# Shaping a nanobody interface against a bacterial DUF1287 protein

The starting design is a 122-residue nanobody (VHH) modelled against a bacterial DUF1287 domain-containing protein. All structures and binding effects described here are computed, and none is measured in the laboratory.

Target sequence: MCGTASLTRQLQAQPILNMQPGDVLIRGGFPGHAVIVMDMAENAAGEKIYLLAQSYMPAQDIHILNNPNNKTMSPWYVLNNQDDIQTPEYFFTKEQLKTW

Starting nanobody: QVQLQESGGGLVQAGGSLRLSCAASGTILSEVPTGWYRQAPGKERELVASILPSGSEFYADSVKGRFTISRDNAKNTVYLQMNSLKPEDTAVYYCAVIIPDPSGRYGARDYWGQGTQVTVSS

Computed backbone of the complex, before any changes:
Amino acid sequence: MCGTASLTRQLQAQPILNMQPGDVLIRGGFPGHAVIVMDMAENAAGEKIYLLAQSYMPAQDIHILNNPNNKTMSPWYVLNNQDDIQTPEYFFTKEQLKTW
Amino acid sequence: QVQLQESGGGLVQAGGSLRLSCAASGTILSEVPTGWYRQAPGKERELVASILPSGSEFYADSVKGRFTISRDNAKNTVYLQMNSLKPEDTAVYYCAVIIPDPSGRYGARDYWGQGTQVTVSS
Repeated sequence: MCGTASLTRQLQAQPILNMQPGDVLIRGGFPGHAVIVMDMAENAAGEKIYLLAQSYMPAQDIHILNNPNNKTMSPWYVLNNQDDIQTPEYFFTKEQLKTW
Repeated sequence: QVQLQESGGGLVQAGGSLRLSCAASGTILSEVPTGWYRQAPGKERELVASILPSGSEFYADSVKGRFTISRDNAKNTVYLQMNSLKPEDTAVYYCAVIIPDPSGRYGARDYWGQGTQVTVSS
């Protein structure tokens, strides 16, 4: 059984524009500060949107996260290389995207 | 209470077409994001297409150019036109809406229909 340090070594840096479902945004190395990219989609112009989800302890429910900065598209987030990512509880930088 | 009812599935030969419908009650589809998802046997459910309140349409890579999502606001119904069907499109197709939950900080809630089977024979 791997410890938490071993699990952290399994994640690799992922450039934000290469985001794919299953990637994570993670800060501080603490699992309670991580969110998962659930779904992605793209329009004809190449604009990509994504959903984020987070597990809340102790219930361990998975919840789709509202986008607090875009009420007309919430819960969808727009993928871009300019902005950091604000979720309801946590702020993530675009350098905090990891893949498995 | 939000209710979603899918219809239009069935058996079709590869290269054929089907049109799925999702009729909604308890929510106004022009006010919330709506999507089609599918789940093949032994696979996880995956997003196929989404339509936003603005009418903007978004697709998974695997269906771009073949599938079209649309909404009829007067009928409170979302459609998925599926053309050039492949055996790999065989799945149960689900309609879903995602509605913000204003009473909590946890985010949006999703509501799902019962699904409709699409089978594409070679």

Residues are numbered sequentially along each chain, not by an antibody scheme.

The nanobody's P33, L47, S50 and L52 gather around target W76, while its Y37 hydrogen-bonds to target D39. In CDR2, F58 lies across target A41, E42, N43, E47 and I49, and Y59 pairs its backbone with that of target E42. This glutamate also forms a salt bridge with binder K64 and sits near the like charge of binder D61. In CDR3, I98, A108 and D110 meet target I64, and Y106 rests on target Y56.

Each variant is built on the template, meaning the best design so far, and compared with it.

## CDR3 position 107 and CDR2 position 58

Introducing G107->Y into the binder increases its predicted affinity for the target. The glycine only grazes target I64, L65 and N66, whereas the tyrosine rests against target H63 and L65. Its ring probably covers surface that glycine, with no side chain, leaves open. This variant becomes the template.

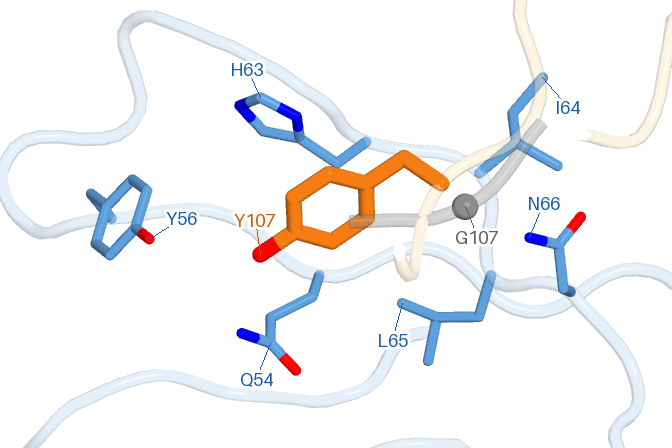
G107->Y near target H63, I64, L65 and N66, with the old residue in gray, the new one in orange and the target's residues in blue. These views use one predicted model apiece and draw its polar contacts as dashes; the description keeps to bonds found in a majority of the models.

For F58->Y/Y107->I, predicted binding is much lower. Y58 keeps the phenylalanine's contacts and adds a hydrogen bond to target E47, while I107 trades target L65 for Y56 and still touches H63. Binder L52 also loses contact with target W76. This pair alone cannot show which mutation is responsible, and neither is kept.

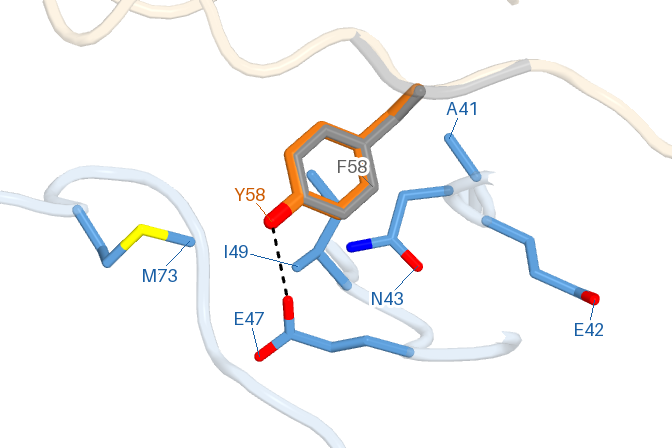
F58->Y beside target A41, E42, N43, E47 and I49.

In comparison to the template, the binder carrying Y107->L shows a loss of predicted affinity. Leucine touches target Y56 and H63 and makes a backbone hydrogen bond to target N66, but gives up L65. A broad aromatic ring may suit this patch better than a branched aliphatic group, and Y107 stays.

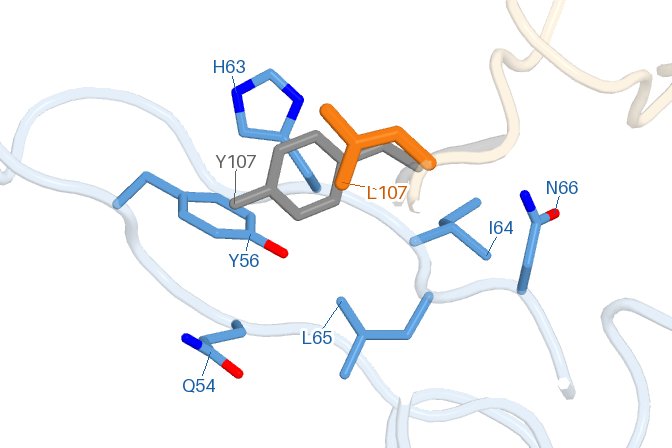
Y107->L among target Y56, H63, L65 and N66.

Judged against the template, F58->T/D110->Y confers greatly diminished binding in the model. The variant cannot be placed reliably on the target, so its contacts are unknown. Threonine removes the ring that covers target A41, E42, N43 and I49, and tyrosine adds bulk beside target I64. Either change could be disruptive.

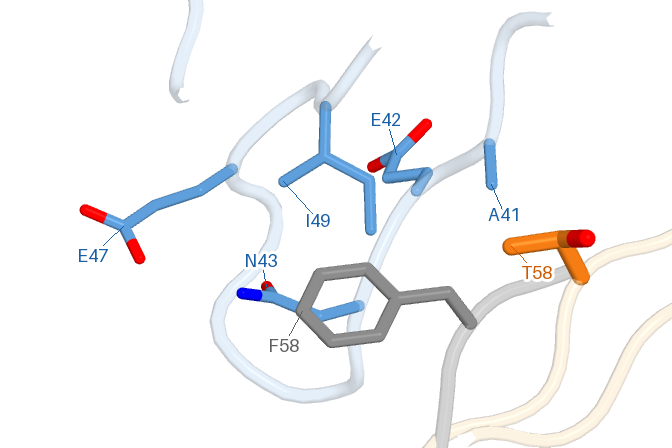
F58->T with target A41, E42, N43, E47 and I49.

The prediction for F58->W places it far below the template. Again no dependable binding arrangement emerges, this time from a single mutation. Being aromatic is evidently not enough at position 58: tryptophan's double ring may be too large for the site that phenylalanine occupies.

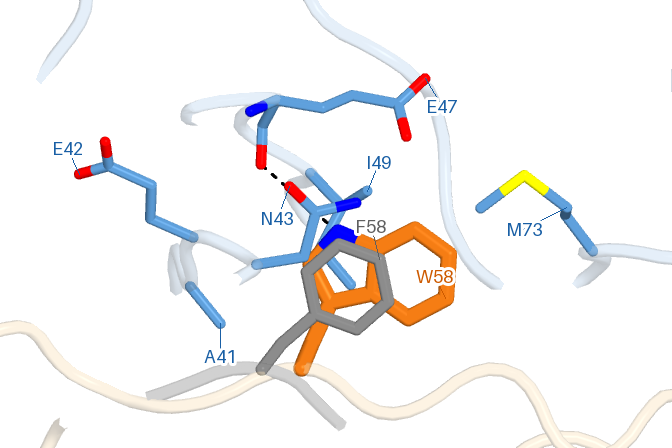
F58->W with target A41, E42, N43, E47, I49 and M73.

## Around target I64 and the edges of the binding loops

Next to the template, the D110->Q variant is predicted to bind better. Both side chains lie against target I64, and binder I98 gains a contact with target L51. Glutamine stays polar but drops the negative charge, which plausibly helps beside a hydrophobic isoleucine and in the vicinity of the target's acidic D39. Q110 joins Y107 in the template.

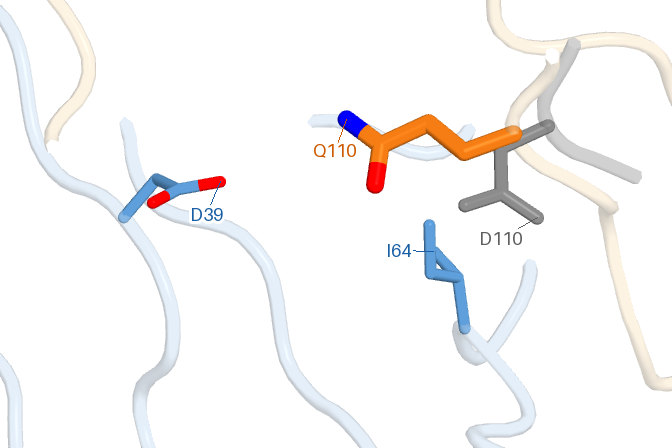
D110->Q near target D39 and I64.

Introducing P102->G leaves predicted affinity essentially unchanged. Neither residue makes a lasting contact with the target, and exchanging rigid proline for flexible glycine seems to matter little at this point in CDR3. The template keeps its proline.

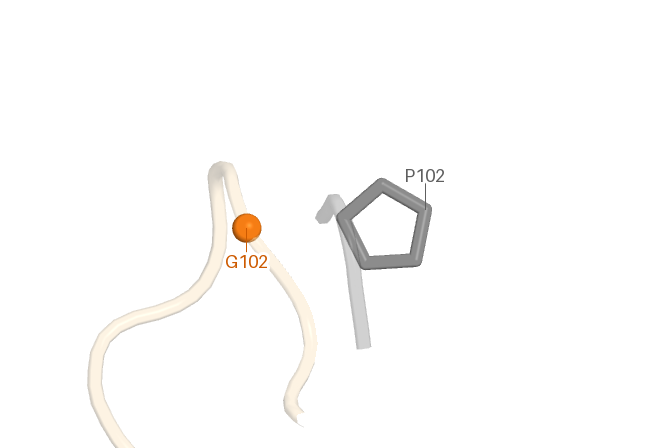
P102->G, with the old binder laid onto the new pose and no target residue close enough to draw.

For E57->A, computed binding is steady. The glutamate only brushes target E42 and N43, and alanine only N43, while binder S50 gains contact with target W76. Removing a negative charge brings no clear benefit here, probably because the side chain is peripheral. The mutation is not carried forward.

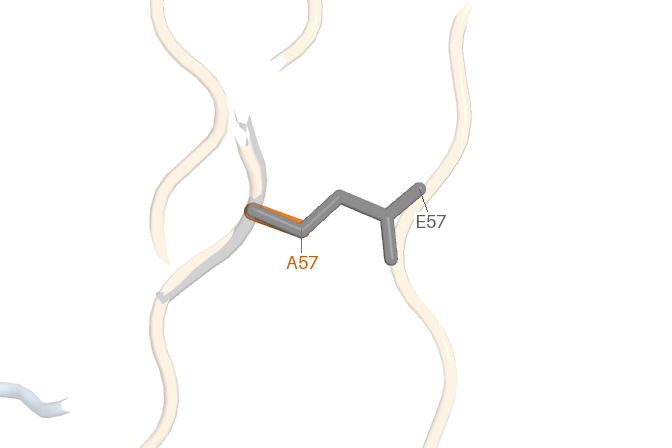
E57->A, with no target residue near enough to be drawn.

Compared with the template, the binder carrying Y106->I shows no appreciable change in predicted affinity. In the current template, Y106 lies against target P88 and E89 and shares a backbone hydrogen bond with target N66. Isoleucine preserves all of this, suggesting that the ring is dispensable, though Y106 remains in place.

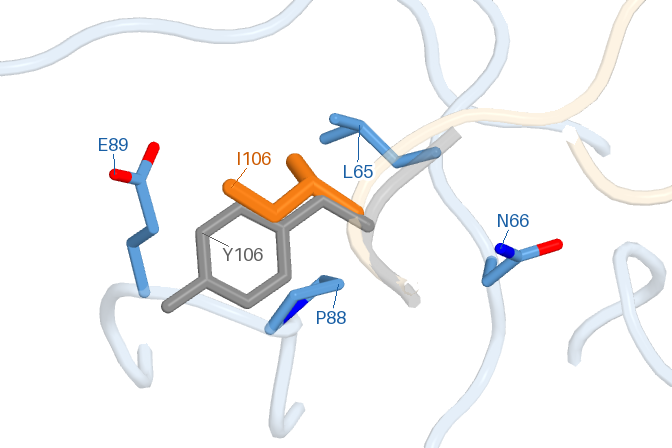
Y106->I beside target L65, N66, P88 and E89.

Judged against the template, S54->G/A108->S sharply diminishes predicted binding. The variant has no trustworthy placement on the target. In the template, S54 makes no persistent contact, whereas A108 nestles against target I64 and P75 and pairs its backbone with I64. A hydroxyl in that nonpolar spot is a plausible cause, but a loosening of CDR2 by glycine cannot be excluded.

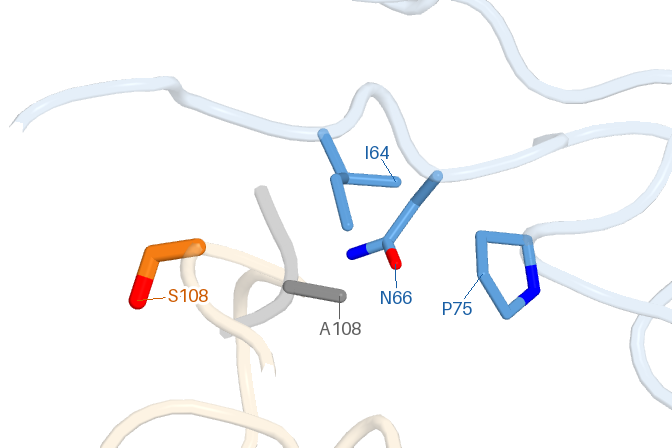
A108->S near target I64, N66 and P75, with the variant laid onto the earlier design's pose.

## CDR2 beside target T72 and E42

Modelling of P53->A places it about level with the template. Proline skims target T72, and alanine has no stable contact at all. That light touch appears to contribute little, and the template is unchanged.

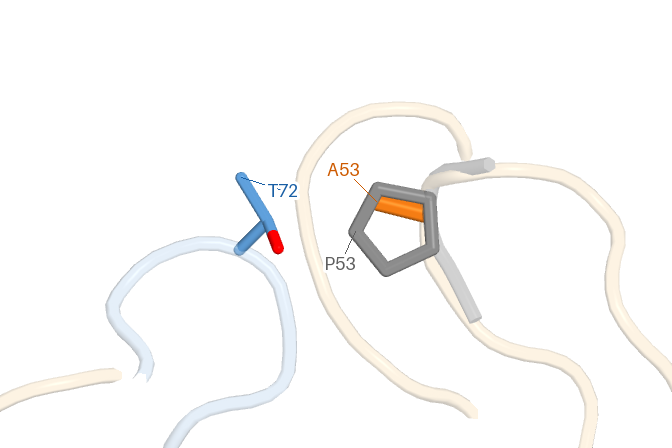
P53->A near target T72.

Next to the template, the Y59->K variant is expected to bind worse. The backbone hydrogen bond with target E42 survives, but lysine forms no salt bridge with that glutamate, and binder L47 loses contact with target W76. Lysine may disturb the neighbouring packing indirectly. Placing a positive charge near an acidic residue does not guarantee that they pair.

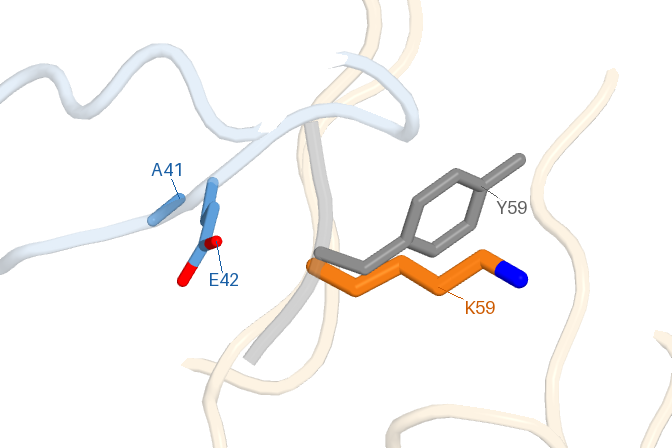
Y59->K alongside target A41 and E42.

## The target loop around P75 and W76

Introducing I98->F/G104->H increases the binder's predicted affinity. F98 keeps the isoleucine's contacts with target L51 and P75, although both it and binder Q110 lose touch with target I64. H104, like the glycine before it, only grazes target N66. Elsewhere, binder P33 reaches target M73, and binder S50 settles against target W76 with a hydrogen bond. The larger hydrophobic ring at 98 is the likelier contributor, but neither mutation is tested alone. Both enter the template.

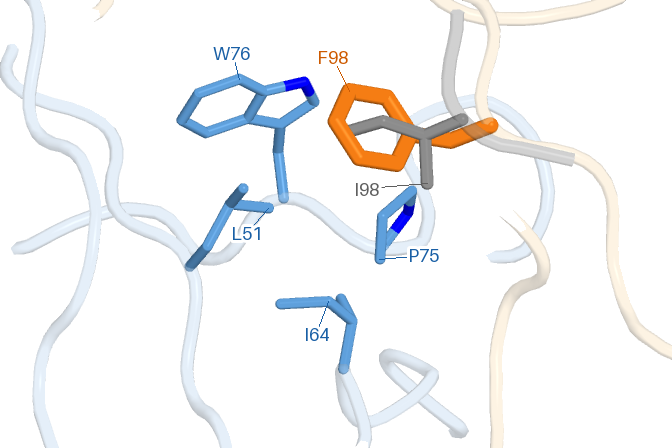
I98->F among target L51, I64, P75 and W76.

For P33->K, modelled binding is far lower. Lysine retains proline's contacts with target M73 and W76 and adds hydrogen bonds to the backbone of target T72 and S74, while binder Q110 bonds to the backbone of target I62. However, target W76 loses its hydrogen bond from binder S50 and its contact with binder L52. The new bonds apparently cannot repay that disturbance.

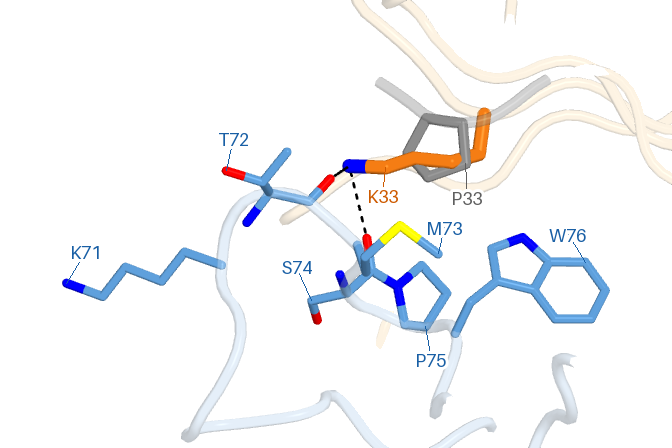
P33->K against target T72, M73, S74 and W76.

In comparison to the template, the binder carrying P33->D loses predicted affinity. Aspartate touches target W76 but not M73. The same S50 and L52 interactions disappear, and binder P53 parts from target T72. Since both charges do harm, compact, nonpolar proline probably helps its neighbours fit around the tryptophan. P33 stays.

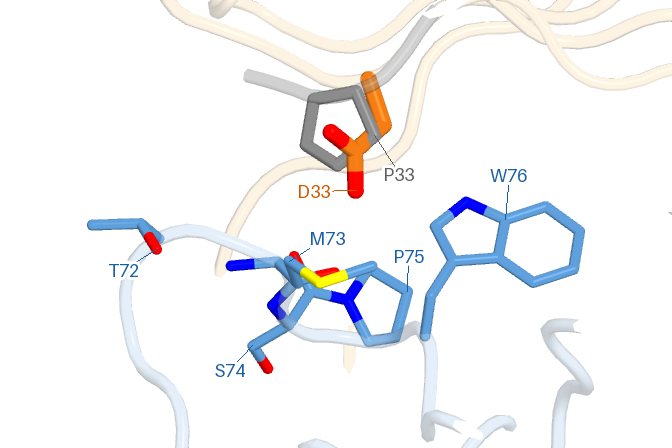
P33->D against target T72, M73, S74 and W76.

## CDR3 along target N66

Judged against the template, P100->Y/Y107->L confers no clear change in computed binding. Where proline hardly reaches target N66, Y100 lies against target N66, K71 and S74. L107 keeps the tyrosine's contacts with target H63 and L65 and its backbone bond to N66, while binder F98 loses target L51. Y107->L is unfavourable alone on an earlier template, so either Y100 compensates or the newer template accommodates leucine better. Neither mutation is adopted.

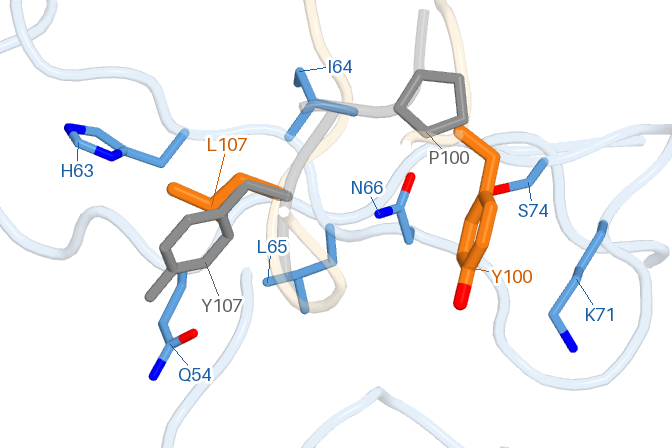
P100->Y/Y107->L with target H63, L65, N66, K71 and S74.

The prediction for P100->G puts it roughly level with the template. Glycine, like proline, makes only glancing contact with target N66. Binder F98 loses target L51, and binder A108 loses its backbone hydrogen bond to target N66, so these interactions appear to be expendable here. P100 is retained.

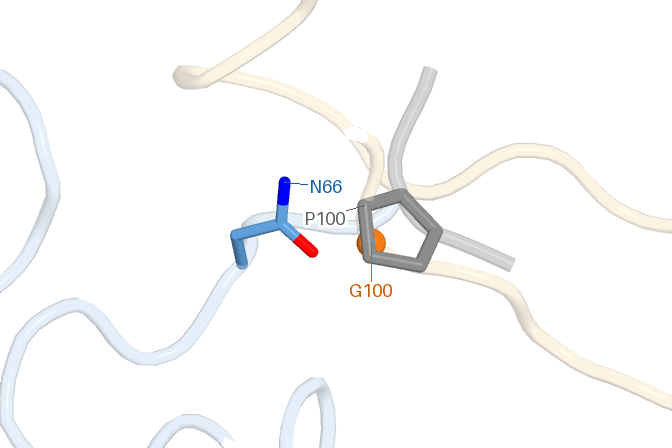
P100->G near target N66.

## CDR2 on the target strands

Next to the template, the Y59->S variant is predicted to bind about equally well. The backbone pairing with target E42 persists without the ring. This suggests that the earlier Y59->K penalty comes from lysine's charge or length rather than from removing tyrosine. The template keeps Y59.

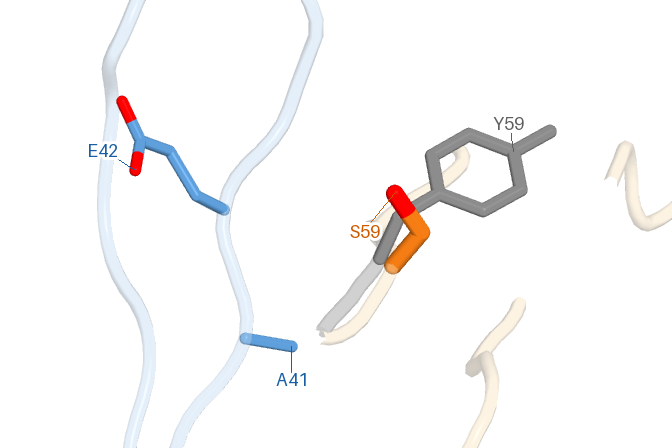
Y59->S alongside target A41 and E42.

Introducing F58->Y leaves predicted affinity about the same, and the mutation is not adopted. Tyrosine covers the same target residues as phenylalanine and adds a hydrogen bond to target E47, while binder P33 loses target M73. The new bond may do little more than replace bonds to water. This tolerance points to I107, or the combination, as the problem in F58->Y/Y107->I, although the templates differ.

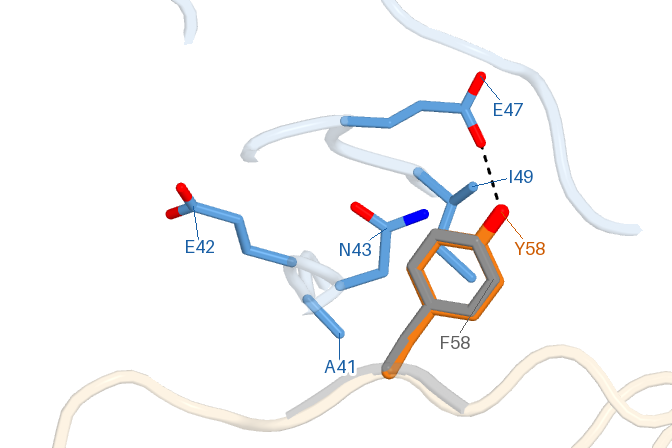
F58->Y with target A41, E42, N43, E47 and I49.

## The whole interface

The best design carries I98->F/G104->H/G107->Y/D110->Q, all in CDR3. It is predicted to bind far better than the starting nanobody, and its interface is modelled with confidence.

Final nanobody: QVQLQESGGGLVQAGGSLRLSCAASGTILSEVPTGWYRQAPGKERELVASILPSGSEFYADSVKGRFTISRDNAKNTVYLQMNSLKPEDTAVYYCAVFIPDPSHRYYARQYWGQGTQVTVSS

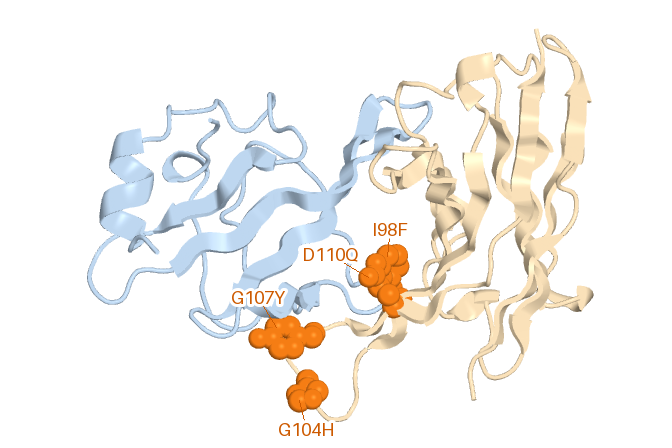
The final complex, with the target in pale blue, the binder in pale orange and side chains that differ from the start as orange spheres.

The predictions favor a binder that surrounds target W76 with compact P33, hydrophobic L47 and L52, and a hydrogen-bonding S50. On the target strands, they favor a single aromatic ring at binder position 58, either phenylalanine or tyrosine. Binder Y37 and K64 supply polar partners for target D39 and E42, though neither is varied.

In CDR3, the preferred residues are tyrosine at 107 against target H63 and L65, neutral glutamine at 110, and phenylalanine at 98 against target L51 and P75, the last tested only together with H104. Binder positions 59, 106 and 108 hold the target through backbone hydrogen bonds. Position 59 accepts serine and 106 accepts isoleucine, while 108 is most safely left as alanine.

The changes to avoid, by these predictions, are a charge at 33, tryptophan at 58, lysine at 59 and leucine alone at 107, along with the pairs F58->Y/Y107->I, F58->T/D110->Y and S54->G/A108->S. Trimming peripheral side chains at 53, 57, 100 or 102 offers little, and extra hydrogen bonds are not expected to help if they come at the cost of the fit around target W76.